# Mutating a nanobody against an anti-sigma factor antagonist

The target was an anti-sigma factor antagonist from Bacillota, possibly a single domain of it. The structures and binding changes described here are computational predictions, not experimental observations.

Target: MGLEILKKFDKDDNQWVVSPIGEIDIYTSDEFKNMLLQLVEEEGTDITIVGDSLEYIDSTGLGVLISILKKLKESNNTITITNIKPSIKKLLELTSLDKVFIIKE

Starting nanobody: QVQLQESGGGLVQAGGSLRLSCAASGSLSSNKSMGWYRQAPGKQRELVAHSNSRGIPYYADSVKGRFTISRDNAKNTVYLQMNSLKPEDTAVYYCNAIDNSDRYDSKDYWGQGTQVTVSS

Predicted structure:
């Protein structure tokens, strides 16, 4: 199971833009978490997850996003998730996480 | 500056095979990933396969079991072995490399593309 993460700090909007490529599951979720924690330590800002190349995410990956959001809320920041596959959007809806994250098309 | 050059595209019958190559010129860190996207006429570019910085692959569902990505780090080259080709695989195939060594911004590189045409 492979994951690569494309990251960019958007100075104009003062936020991280993070594009996972591949799969976020039990084999890759620690890598995803460590990357996001490193970004938050570098700049504690909003994070937008761009899902164009995100092929799969399971409960371990969603747990990572929840733990990062909890840390971000300490500084009044949030997570936005965009351009995800319909199957991933349905997973967020079934778990009610679509009410926790900002979901954009 | 890094440049990516694809090769190996062409015309092939359905059920046939092709092997694409992409060579990177210039200096890439050892922390790079390399892979392939494709774009059919009138469609958005889509992920086909990527090999992360540790050489661990992932594949789009549409190509799983038929395509195999491999890389030769000494040559800064990535390969895509495409077997059991279908007309639906017809597209321009683009090489992509991502270098994540910078703390803030990934470096994202694209090739010019190589045409793959699968006839029925």
């Amino acid at each position: 199971m492979g994951l690569e993460i494309l990251k960019k700090f958007d100075k104009d909007d003062n936020q991280w833009v993070v594009s996972p490529i591949g799969e976020i599951d039990i084999y890759t979720s620690d890598e995803f978490k460590n990357m996001l924690l490193q970004l938050v330590e570098e700049e504690g800002t909003d994070i937008t997850i761009v899902g164009d190349s995100l092929e799969y995410i399971d409960s371990t990956g969603l747990g990572v996003l929840i733990s990062i959001l909890k840390k971000l809320k300490e500084s009044n920041n949030t997570i936005t998730i965009t351009n995800i596959k319909p199957s991933i959007k349905k997973l967020l809806e079934l778990t009610s996480l679509d009410k926790v994250f900002i979901i954009k098309e | 500056q890094v440049q990516l050059q694809e090769s190996g595209g062409g015309l092939v019958q359905a059920g046939g095979s092709l092997r694409l190559s992409c060579a990177a010129s210039g200096s890439l860190s050892s922390n790079k990933s390399m892979g392939w996207y494709r774009q059919a006429p009138g469609k958005q570019r889509e992920l086909v396969a990527h090999s992360n910085s540790r050489g661990i692959p992932y594949y789009a569902d549409s190509v799983k079991g038929r395509f195999t990505i491999s890389r030769d780090n000494a040559k800064n080259t990535v390969y895509l072995q495409m077997n059991s080709l279908k007309p639906e695989d017809t597209a321009v195939y683009y090489c992509n490399a991502i270098d994540n060594s910078d703390r803030y911004d990934s470096k994202d590189y694209w090739g010019q593309g190589t045409q793959v045409t699968v006839s029925s």

Residues are numbered sequentially along each chain, without an antibody numbering scheme.

The nanobody's CDR3 loop lay along a target strand running from Glu4 to Phe9, hydrogen bonding to its backbone. CDR2 met the target's N-terminus and reached its helical Glu31. In the framework, Leu47 rested on target Ile21 and Glu55, while Lys64 paired with target Glu23.

Each candidate was built from the best design so far, called the reference, and compared with it. All mutations were in the nanobody.

## 1. Ser33 and Ser106

The first candidate changed serine 33 to aspartate and serine 106 to aspartate. Ser33 had rested against target Glu4, while Ser106 had touched target Leu6 and bonded to the Lys7 backbone through both its hydroxyl and its main chain.

Predicted affinity decreased sharply, and no reliable pose emerged. Charge repulsion near Glu4 or loss of the hydroxyl could have been responsible.

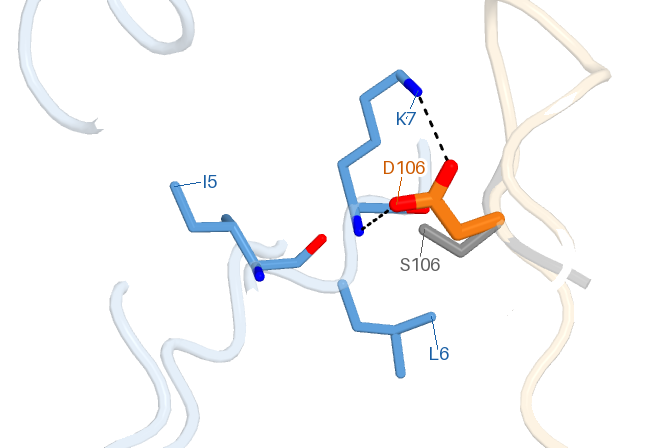
Serine 106 to aspartate beside target Ile5, Leu6 and Lys7, with the old side chain gray, the new one orange and target residues blue. Dashes in these pictures mark polar contacts in a single prediction; the description keeps to bonds found in a majority of the models.

## 2. Arg54 and Asp105

Next came arginine 54 to isoleucine and aspartate 105 to arginine. Arg54 had formed a salt bridge with target Glu31, and Asp105 had lain against target Lys8 while bonding to the Phe9 backbone.

This candidate was predicted to bind much worse, with no dependable placement. Isoleucine cannot form a salt bridge, and Arg105 may have repelled Lys8.

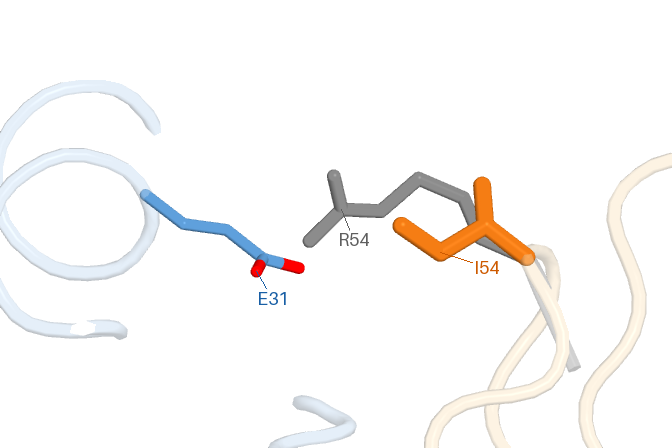
Arginine 54 to isoleucine near target Glu31, overlaid on the reference pose.

## 3. Asn100 and Asp108

Asparagine 100 to tyrosine was paired with aspartate 108 to glycine. Asn100 had hydrogen bonded to target Glu4, Ile5 and Lys7, and Asp108 had touched target Leu6.

A large decrease in predicted affinity followed, leaving the pose uncertain. A bulky ring probably could not reproduce the compact amide's bonding, and glycine may have loosened the loop.

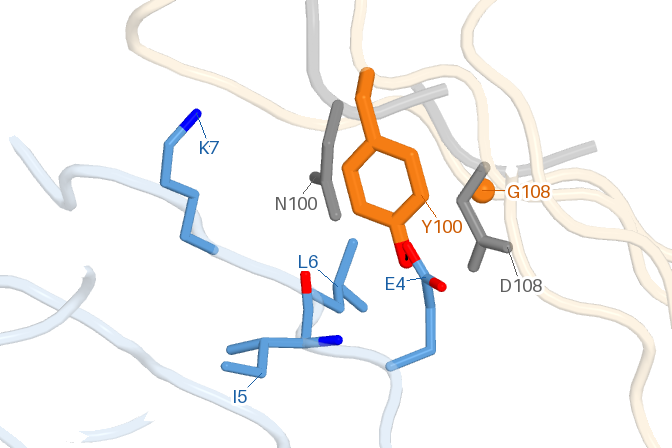
Asparagine 100 to tyrosine and aspartate 108 to glycine, with target Glu4 through Lys7.

## 4. Tyr58 and Ser106

Here the mutations were tyrosine 58 to glutamate and serine 106 to glycine. The tyrosine had covered target Gly2 and Gly22, and the serine had gripped the target's Lys7 backbone.

The candidate was predicted to bind far worse and could not be placed reliably. Glu58 may have brought negative charge too near target Glu23, while Gly106 had no hydroxyl to offer.

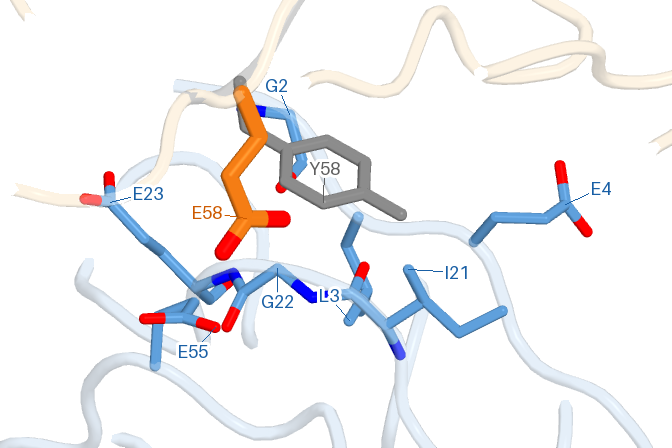
Tyrosine 58 to glutamate near target Gly2, Gly22 and Glu23, overlaid on the reference pose.

## 5. Ser33 and Arg54

Serine 33 to isoleucine and arginine 54 to histidine altered the residues facing target Glu4 and Glu31, respectively.

Predicted affinity decreased steeply. Ile33 still touched Glu4, but His54, shorter than arginine and mostly neutral, made no lasting contact. Nanobody Leu47 and His50 also left target Ile21, so the cost probably extended beyond the missing salt bridge.

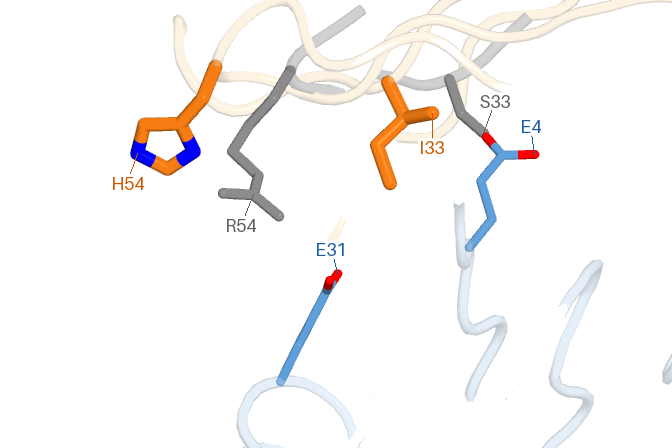
Serine 33 to isoleucine and arginine 54 to histidine, with target Glu4 and Glu31.

## 6. Tyr104 and Ser106

This candidate combined tyrosine 104 to leucine with serine 106 to tyrosine. Tyr104 had nestled against target Phe9, Trp16, Glu42 and Glu43, hydrogen bonding to the last, while Ser106 had held the target's Lys7 backbone.

It was predicted to bind much worse, without a credible pose. Leucine lacks tyrosine's ring and hydroxyl, and Tyr106 may have crowded the strand.

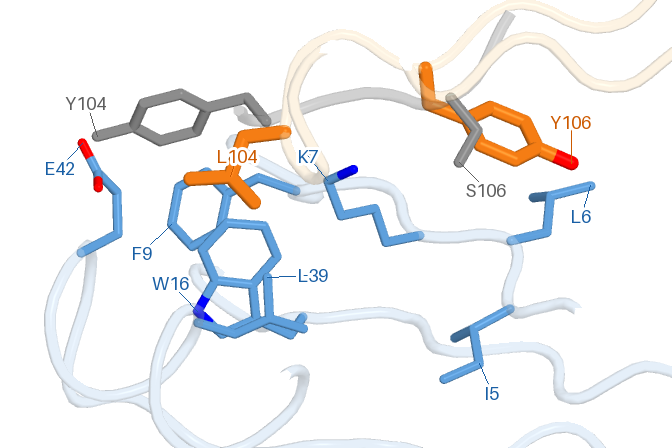
Tyrosine 104 to leucine and serine 106 to tyrosine, overlaid on the reference pose near target Lys7, Phe9 and Trp16.

## 7. Ser33 and Asp105

Serine 33 to aspartate returned, now with aspartate 105 to methionine. The original residues had contacted target Glu4 and target Lys8 and Phe9, respectively.

Predicted affinity decreased. Asp33 sat close to the like-charged Glu4, and Met105 kept the Lys8 contact but lost the bond to Phe9. Either could explain the decline, as could nanobody Asn52 losing its bond to target Leu3.

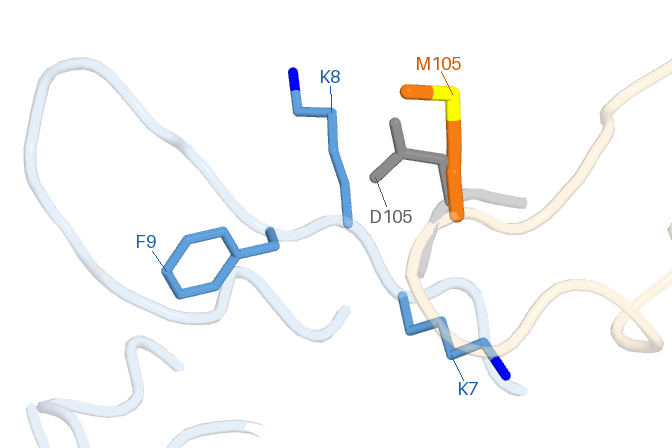
Aspartate 105 to methionine beside target Lys7, Lys8 and Phe9.

## 8. Ile98 and Asn100

Isoleucine 98 to methionine accompanied asparagine 100 to aspartate. Ile98 had leaned on target Leu6, and Asn100's side chain had bonded to target Glu4 and the Ile5 backbone.

The pair was predicted to bind far worse, and the pose was unresolved. Aspartate resembles asparagine in shape but lacks its hydrogen bond donor and would likely repel Glu4. Methionine's share was unclear.

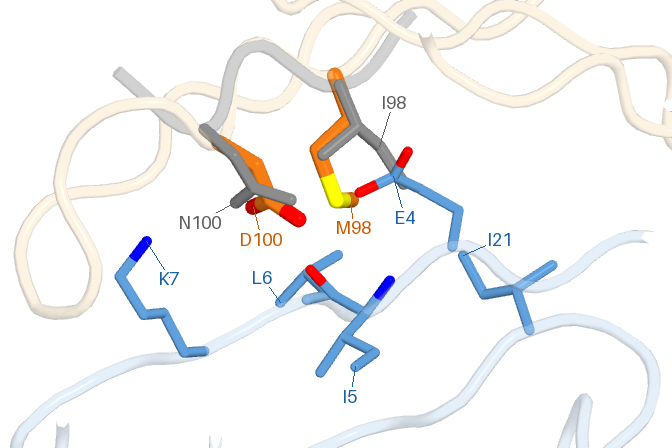
Isoleucine 98 to methionine and asparagine 100 to aspartate, overlaid on the reference pose near target Glu4 through Lys7.

## 9. Tyr58 and Asp102

The next mutations were tyrosine 58 to aspartate and aspartate 102 to glycine. Tyr58 had lain over target Gly2 and Gly22, while Asp102's backbone had bonded to target Lys7.

Predicted affinity decreased greatly, with no trustworthy pose. As in candidate 4, an acid at 58 may have suited this surface poorly, though glycine could also have unsettled CDR3.

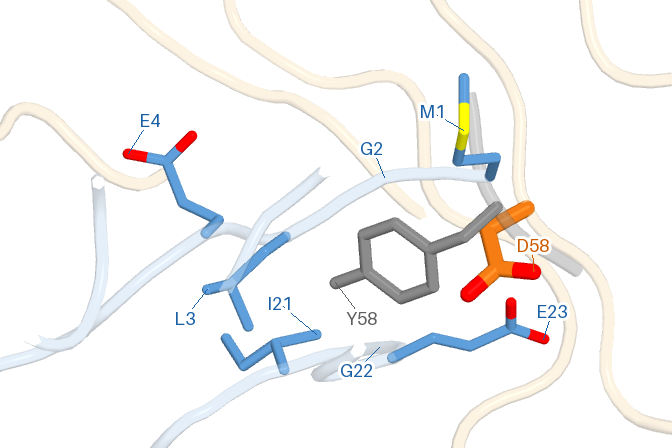
Tyrosine 58 to aspartate near target Gly2, Ile21, Gly22 and Glu23.

## 10. Ser33 and Asp105

Serine 33 to asparagine, facing target Glu4, was tried with aspartate 105 to valine, facing target Lys8 and Phe9.

The result was predicted to bind much worse and had no convincing placement. Valine's side chain cannot hydrogen bond to the Phe9 backbone, a plausible cost, but Asn33 may have contributed too.

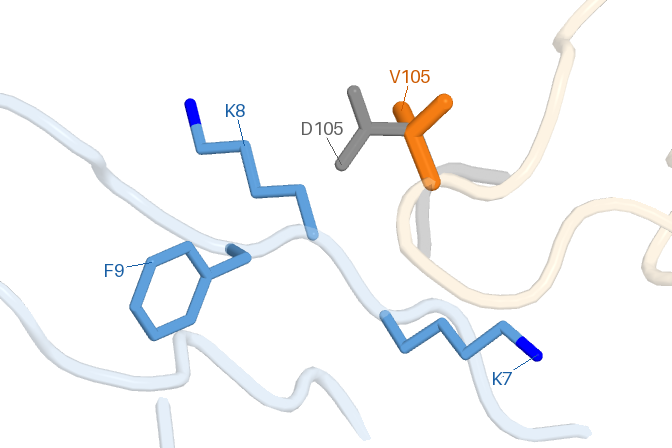
Aspartate 105 to valine beside target Lys7, Lys8 and Phe9.

## 11. Asp105 and Ser106

Aspartate 105 to tyrosine and serine 106 to phenylalanine replaced neighbors that had bonded to the target backbone at Phe9 and Lys7.

Again predicted affinity decreased heavily, and the pose was uncertain. Adjacent rings probably fitted badly where short polar groups had approached the strand.

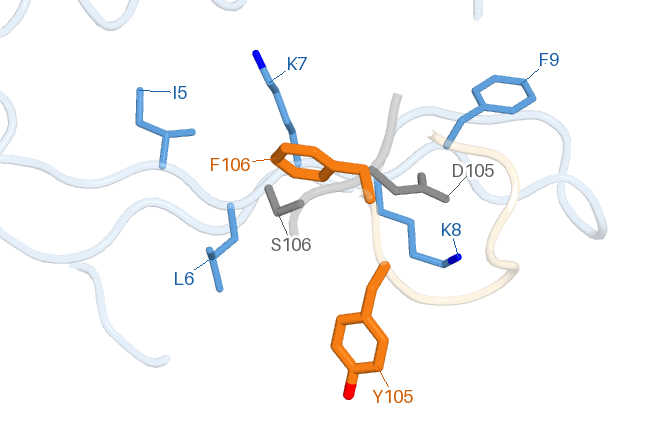
Aspartate 105 to tyrosine and serine 106 to phenylalanine, along target Ile5 through Phe9.

## 12. Asp102 and Ser106

This candidate carried aspartate 102 to leucine and serine 106 to leucine. Both original residues had hydrogen bonded to target Lys7.

It was predicted to bind far worse, with no reliable pose. Only Ser106 had used its side chain for that bonding, making it the likelier source of the loss.

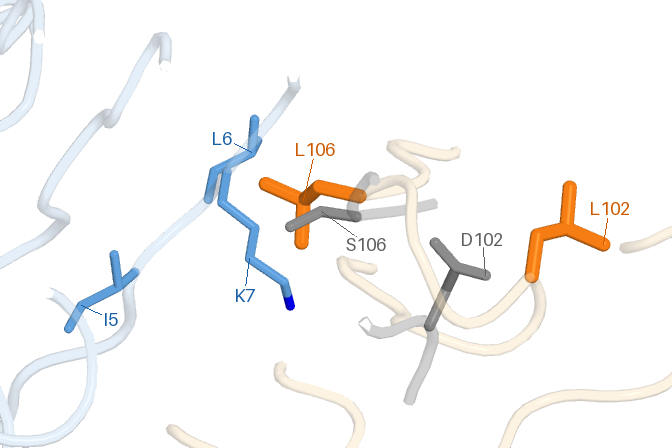
Aspartate 102 to leucine and serine 106 to leucine, overlaid on the reference pose beside target Ile5, Leu6 and Lys7.

## 13. Ile56 and Asp108

Isoleucine 56 to glutamate was combined with aspartate 108 to asparagine. Ile56 had grazed target Met1 and Gly2, and Asp108 had rested on target Leu6.

This candidate was predicted to bind better and became the reference, carrying both mutations forward. Glu56 brushed Gly2 and Asn108 stayed on Leu6, while nanobody Ser53 lost a backbone bond to target Glu4. A neutral amide may suit leucine better than a charge does, but the contacts did not explain the gain.

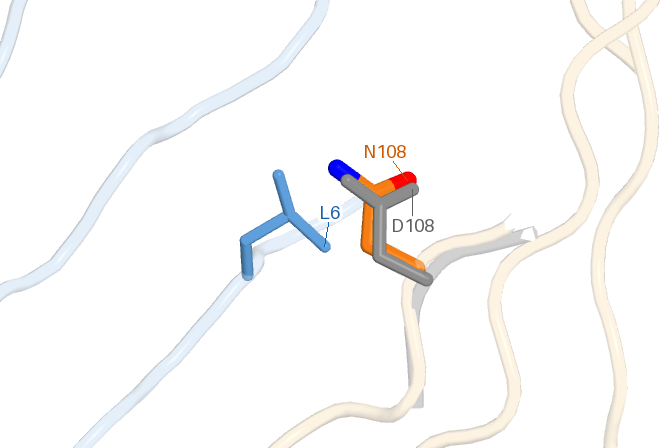
Aspartate 108 to asparagine beside target Leu6.

## 14. Asn31 and Tyr58

Asparagine 31 to aspartate came with tyrosine 58 to isoleucine. Asn31 had no lasting target contact, while Tyr58 in the reference touched target Gly2, Gly22, Glu23 and Glu55.

Predicted affinity increased greatly, and both mutations entered the reference. Ile58 settled against target Gly2, Leu3 and Ile21. Nanobody Leu47 gained contacts with target Ser53 and Glu55, and the nanobody's own Ser53 regained its bond to target Glu4. Better hydrophobic packing at 58 is a plausible reason, although Asp31, still out of contact, was never tested alone.

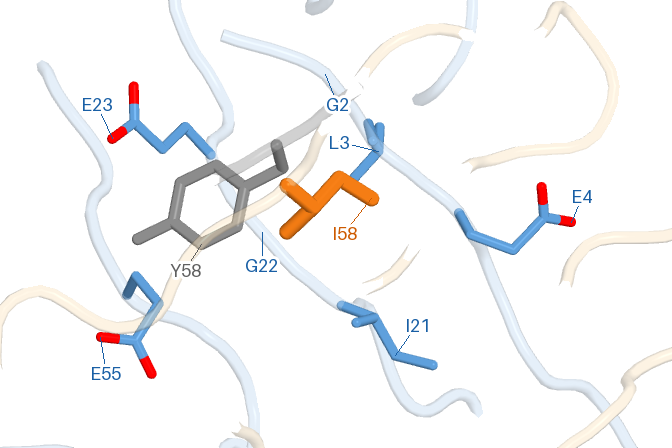
Tyrosine 58 to isoleucine among target Gly2, Leu3, Ile21, Gly22, Glu23 and Glu55.

## 15. Glu56 and Asp102

Glutamate 56 to leucine and aspartate 102 to tyrosine changed a residue skimming target Gly2 and one bonded through its backbone to target Lys7.

Predicted affinity was essentially unchanged, so the reference stayed. Both contacts survived, suggesting that neither depended much on the side chain.

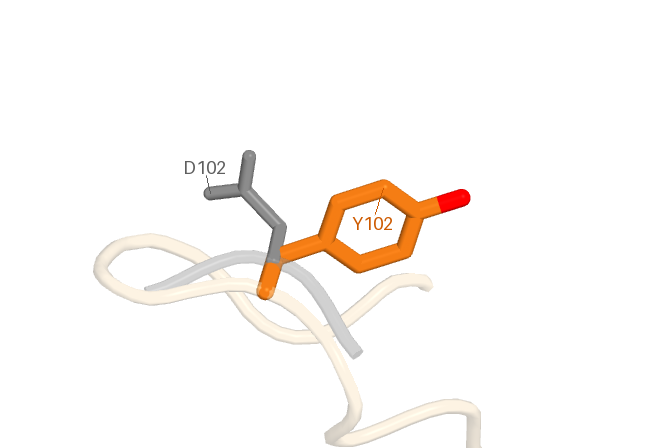
Aspartate 102 to tyrosine, with no target residue near enough to draw.

## 16. Asp102 and Arg103

Aspartate 102 to asparagine was joined by arginine 103 to glycine. Asp102's backbone had bonded to target Lys7, and Arg103 had formed a salt bridge with target Glu42.

The candidate was predicted to bind about as well and was not adopted. Neither new residue held the target, and nanobody Tyr104 left target Phe9 and Glu43. However, Tyr104 gained contact with Glu42, and both it and nanobody Asn100 made new bonds to Lys7, which may have compensated.

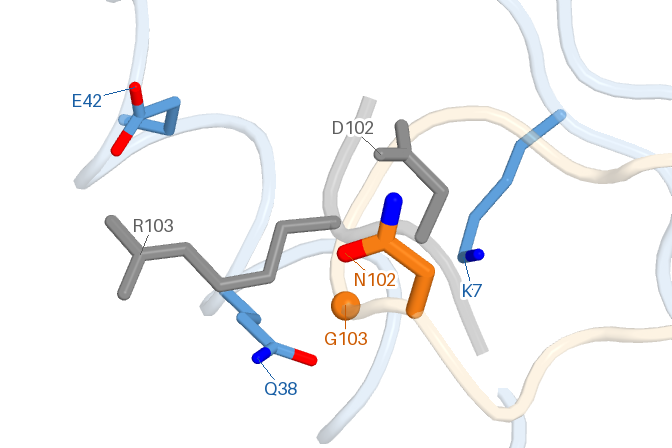
Aspartate 102 to asparagine and arginine 103 to glycine, with target Lys7, Gln38 and Glu42.

## 17. Tyr59 and Ser106

Tyrosine 59 to histidine was paired with serine 106 to alanine. Tyr59 had only brushed target Glu55, while Ser106 had touched target Leu6 and bonded to Lys7.

Predicted affinity decreased sharply. Ala106 kept the main-chain bond to Lys7 but lost the hydroxyl's bond and the Leu6 contact. This suggested that the hydroxyl mattered, though His59 also lost touch with the target.

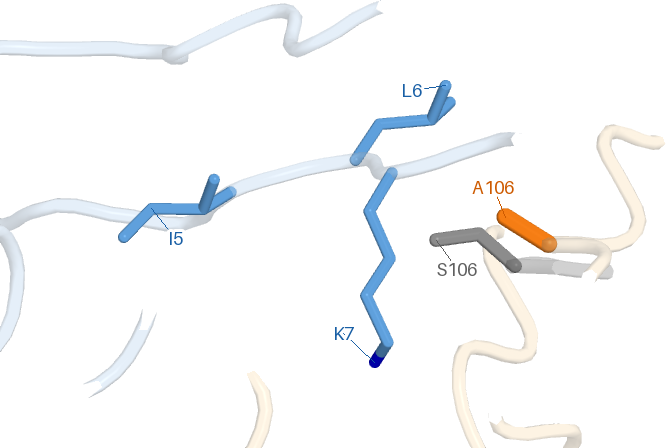
Serine 106 to alanine beside target Ile5, Leu6 and Lys7.

## 18. Tyr59 and Asn100

Tyrosine 59 to leucine and asparagine 100 to tyrosine replaced a light contact with target Glu55 and hydrogen bonds to target Glu4, Ile5 and Lys7.

This candidate was predicted to bind much worse. Leu59 made no lasting contact, and Tyr100 bonded to Glu4 but no longer to Ile5 or Lys7. A weaker grip on the strand was a likely cause, although a role for position 59 remained possible.

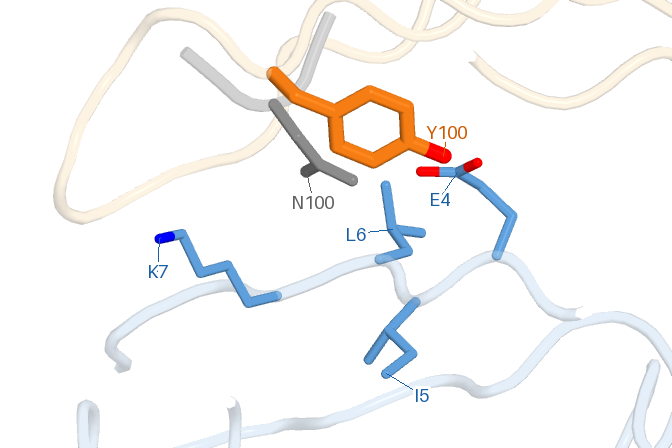
Asparagine 100 to tyrosine beside target Glu4 through Lys7.

## 19. Asn52 and Ser106

Asparagine 52 to threonine accompanied serine 106 to arginine. The original side chains had bonded to the target backbone at Leu3 and Lys7, respectively.

Predicted affinity decreased by a wide margin. Thr52 merely grazed target Leu3 and Glu4, and Arg106 retained only the contact with target Leu6. Nanobody Asn100 also lost its bond to target Ile5, so the hold on the strand appeared to loosen along its length.

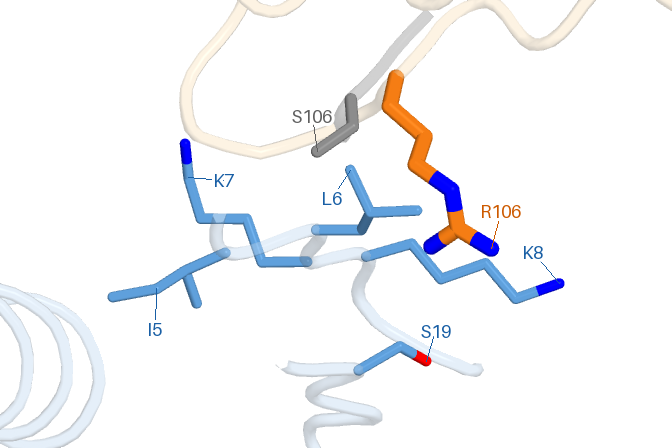
Serine 106 to arginine near target Ile5 through Lys8 and Ser19.

## What the target wants

The best design was candidate 14, which was predicted to bind far better than the start and had a confidently modelled interface. It carried asparagine 31 to aspartate, isoleucine 56 to glutamate, tyrosine 58 to isoleucine and aspartate 108 to asparagine.

Final nanobody: QVQLQESGGGLVQAGGSLRLSCAASGSLSSDKSMGWYRQAPGKQRELVAHSNSRGEPIYADSVKGRFTISRDNAKNTVYLQMNSLKPEDTAVYYCNAIDNSDRYDSKNYWGQGTQVTVSS

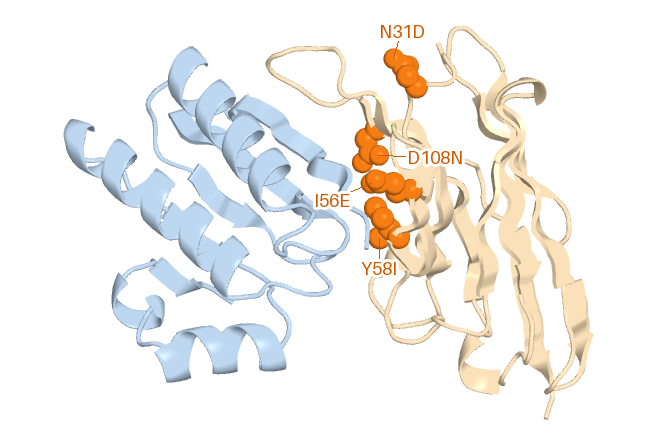
The final complex, with the target pale blue, the nanobody pale orange and the mutated side chains as orange spheres.

Because mutations always came in pairs, the preferences at single positions are inferences. Above all, the predictions favor compact polar side chains that hydrogen bond to the target's backbone from Leu3 to Phe9: the nanobody's Asn52, Asn100, Asp105 and Ser106. Every candidate that replaced one of these was predicted to bind worse.

Around that core, the predictions favor a small Ser33 beside target Glu4, a positive Arg54 opposite target Glu31, an aliphatic Ile58 against target Leu3 and Ile21, and an aromatic Tyr104 by target Trp16. Nanobody positions 56, 102 and 103 appeared more forgiving, while Tyr59 is safer kept. The predictions argue against acids at nanobody positions 33, 58 and 100, near the target's glutamates, and against bulky or nonpolar replacements for the side chains that hold the strand.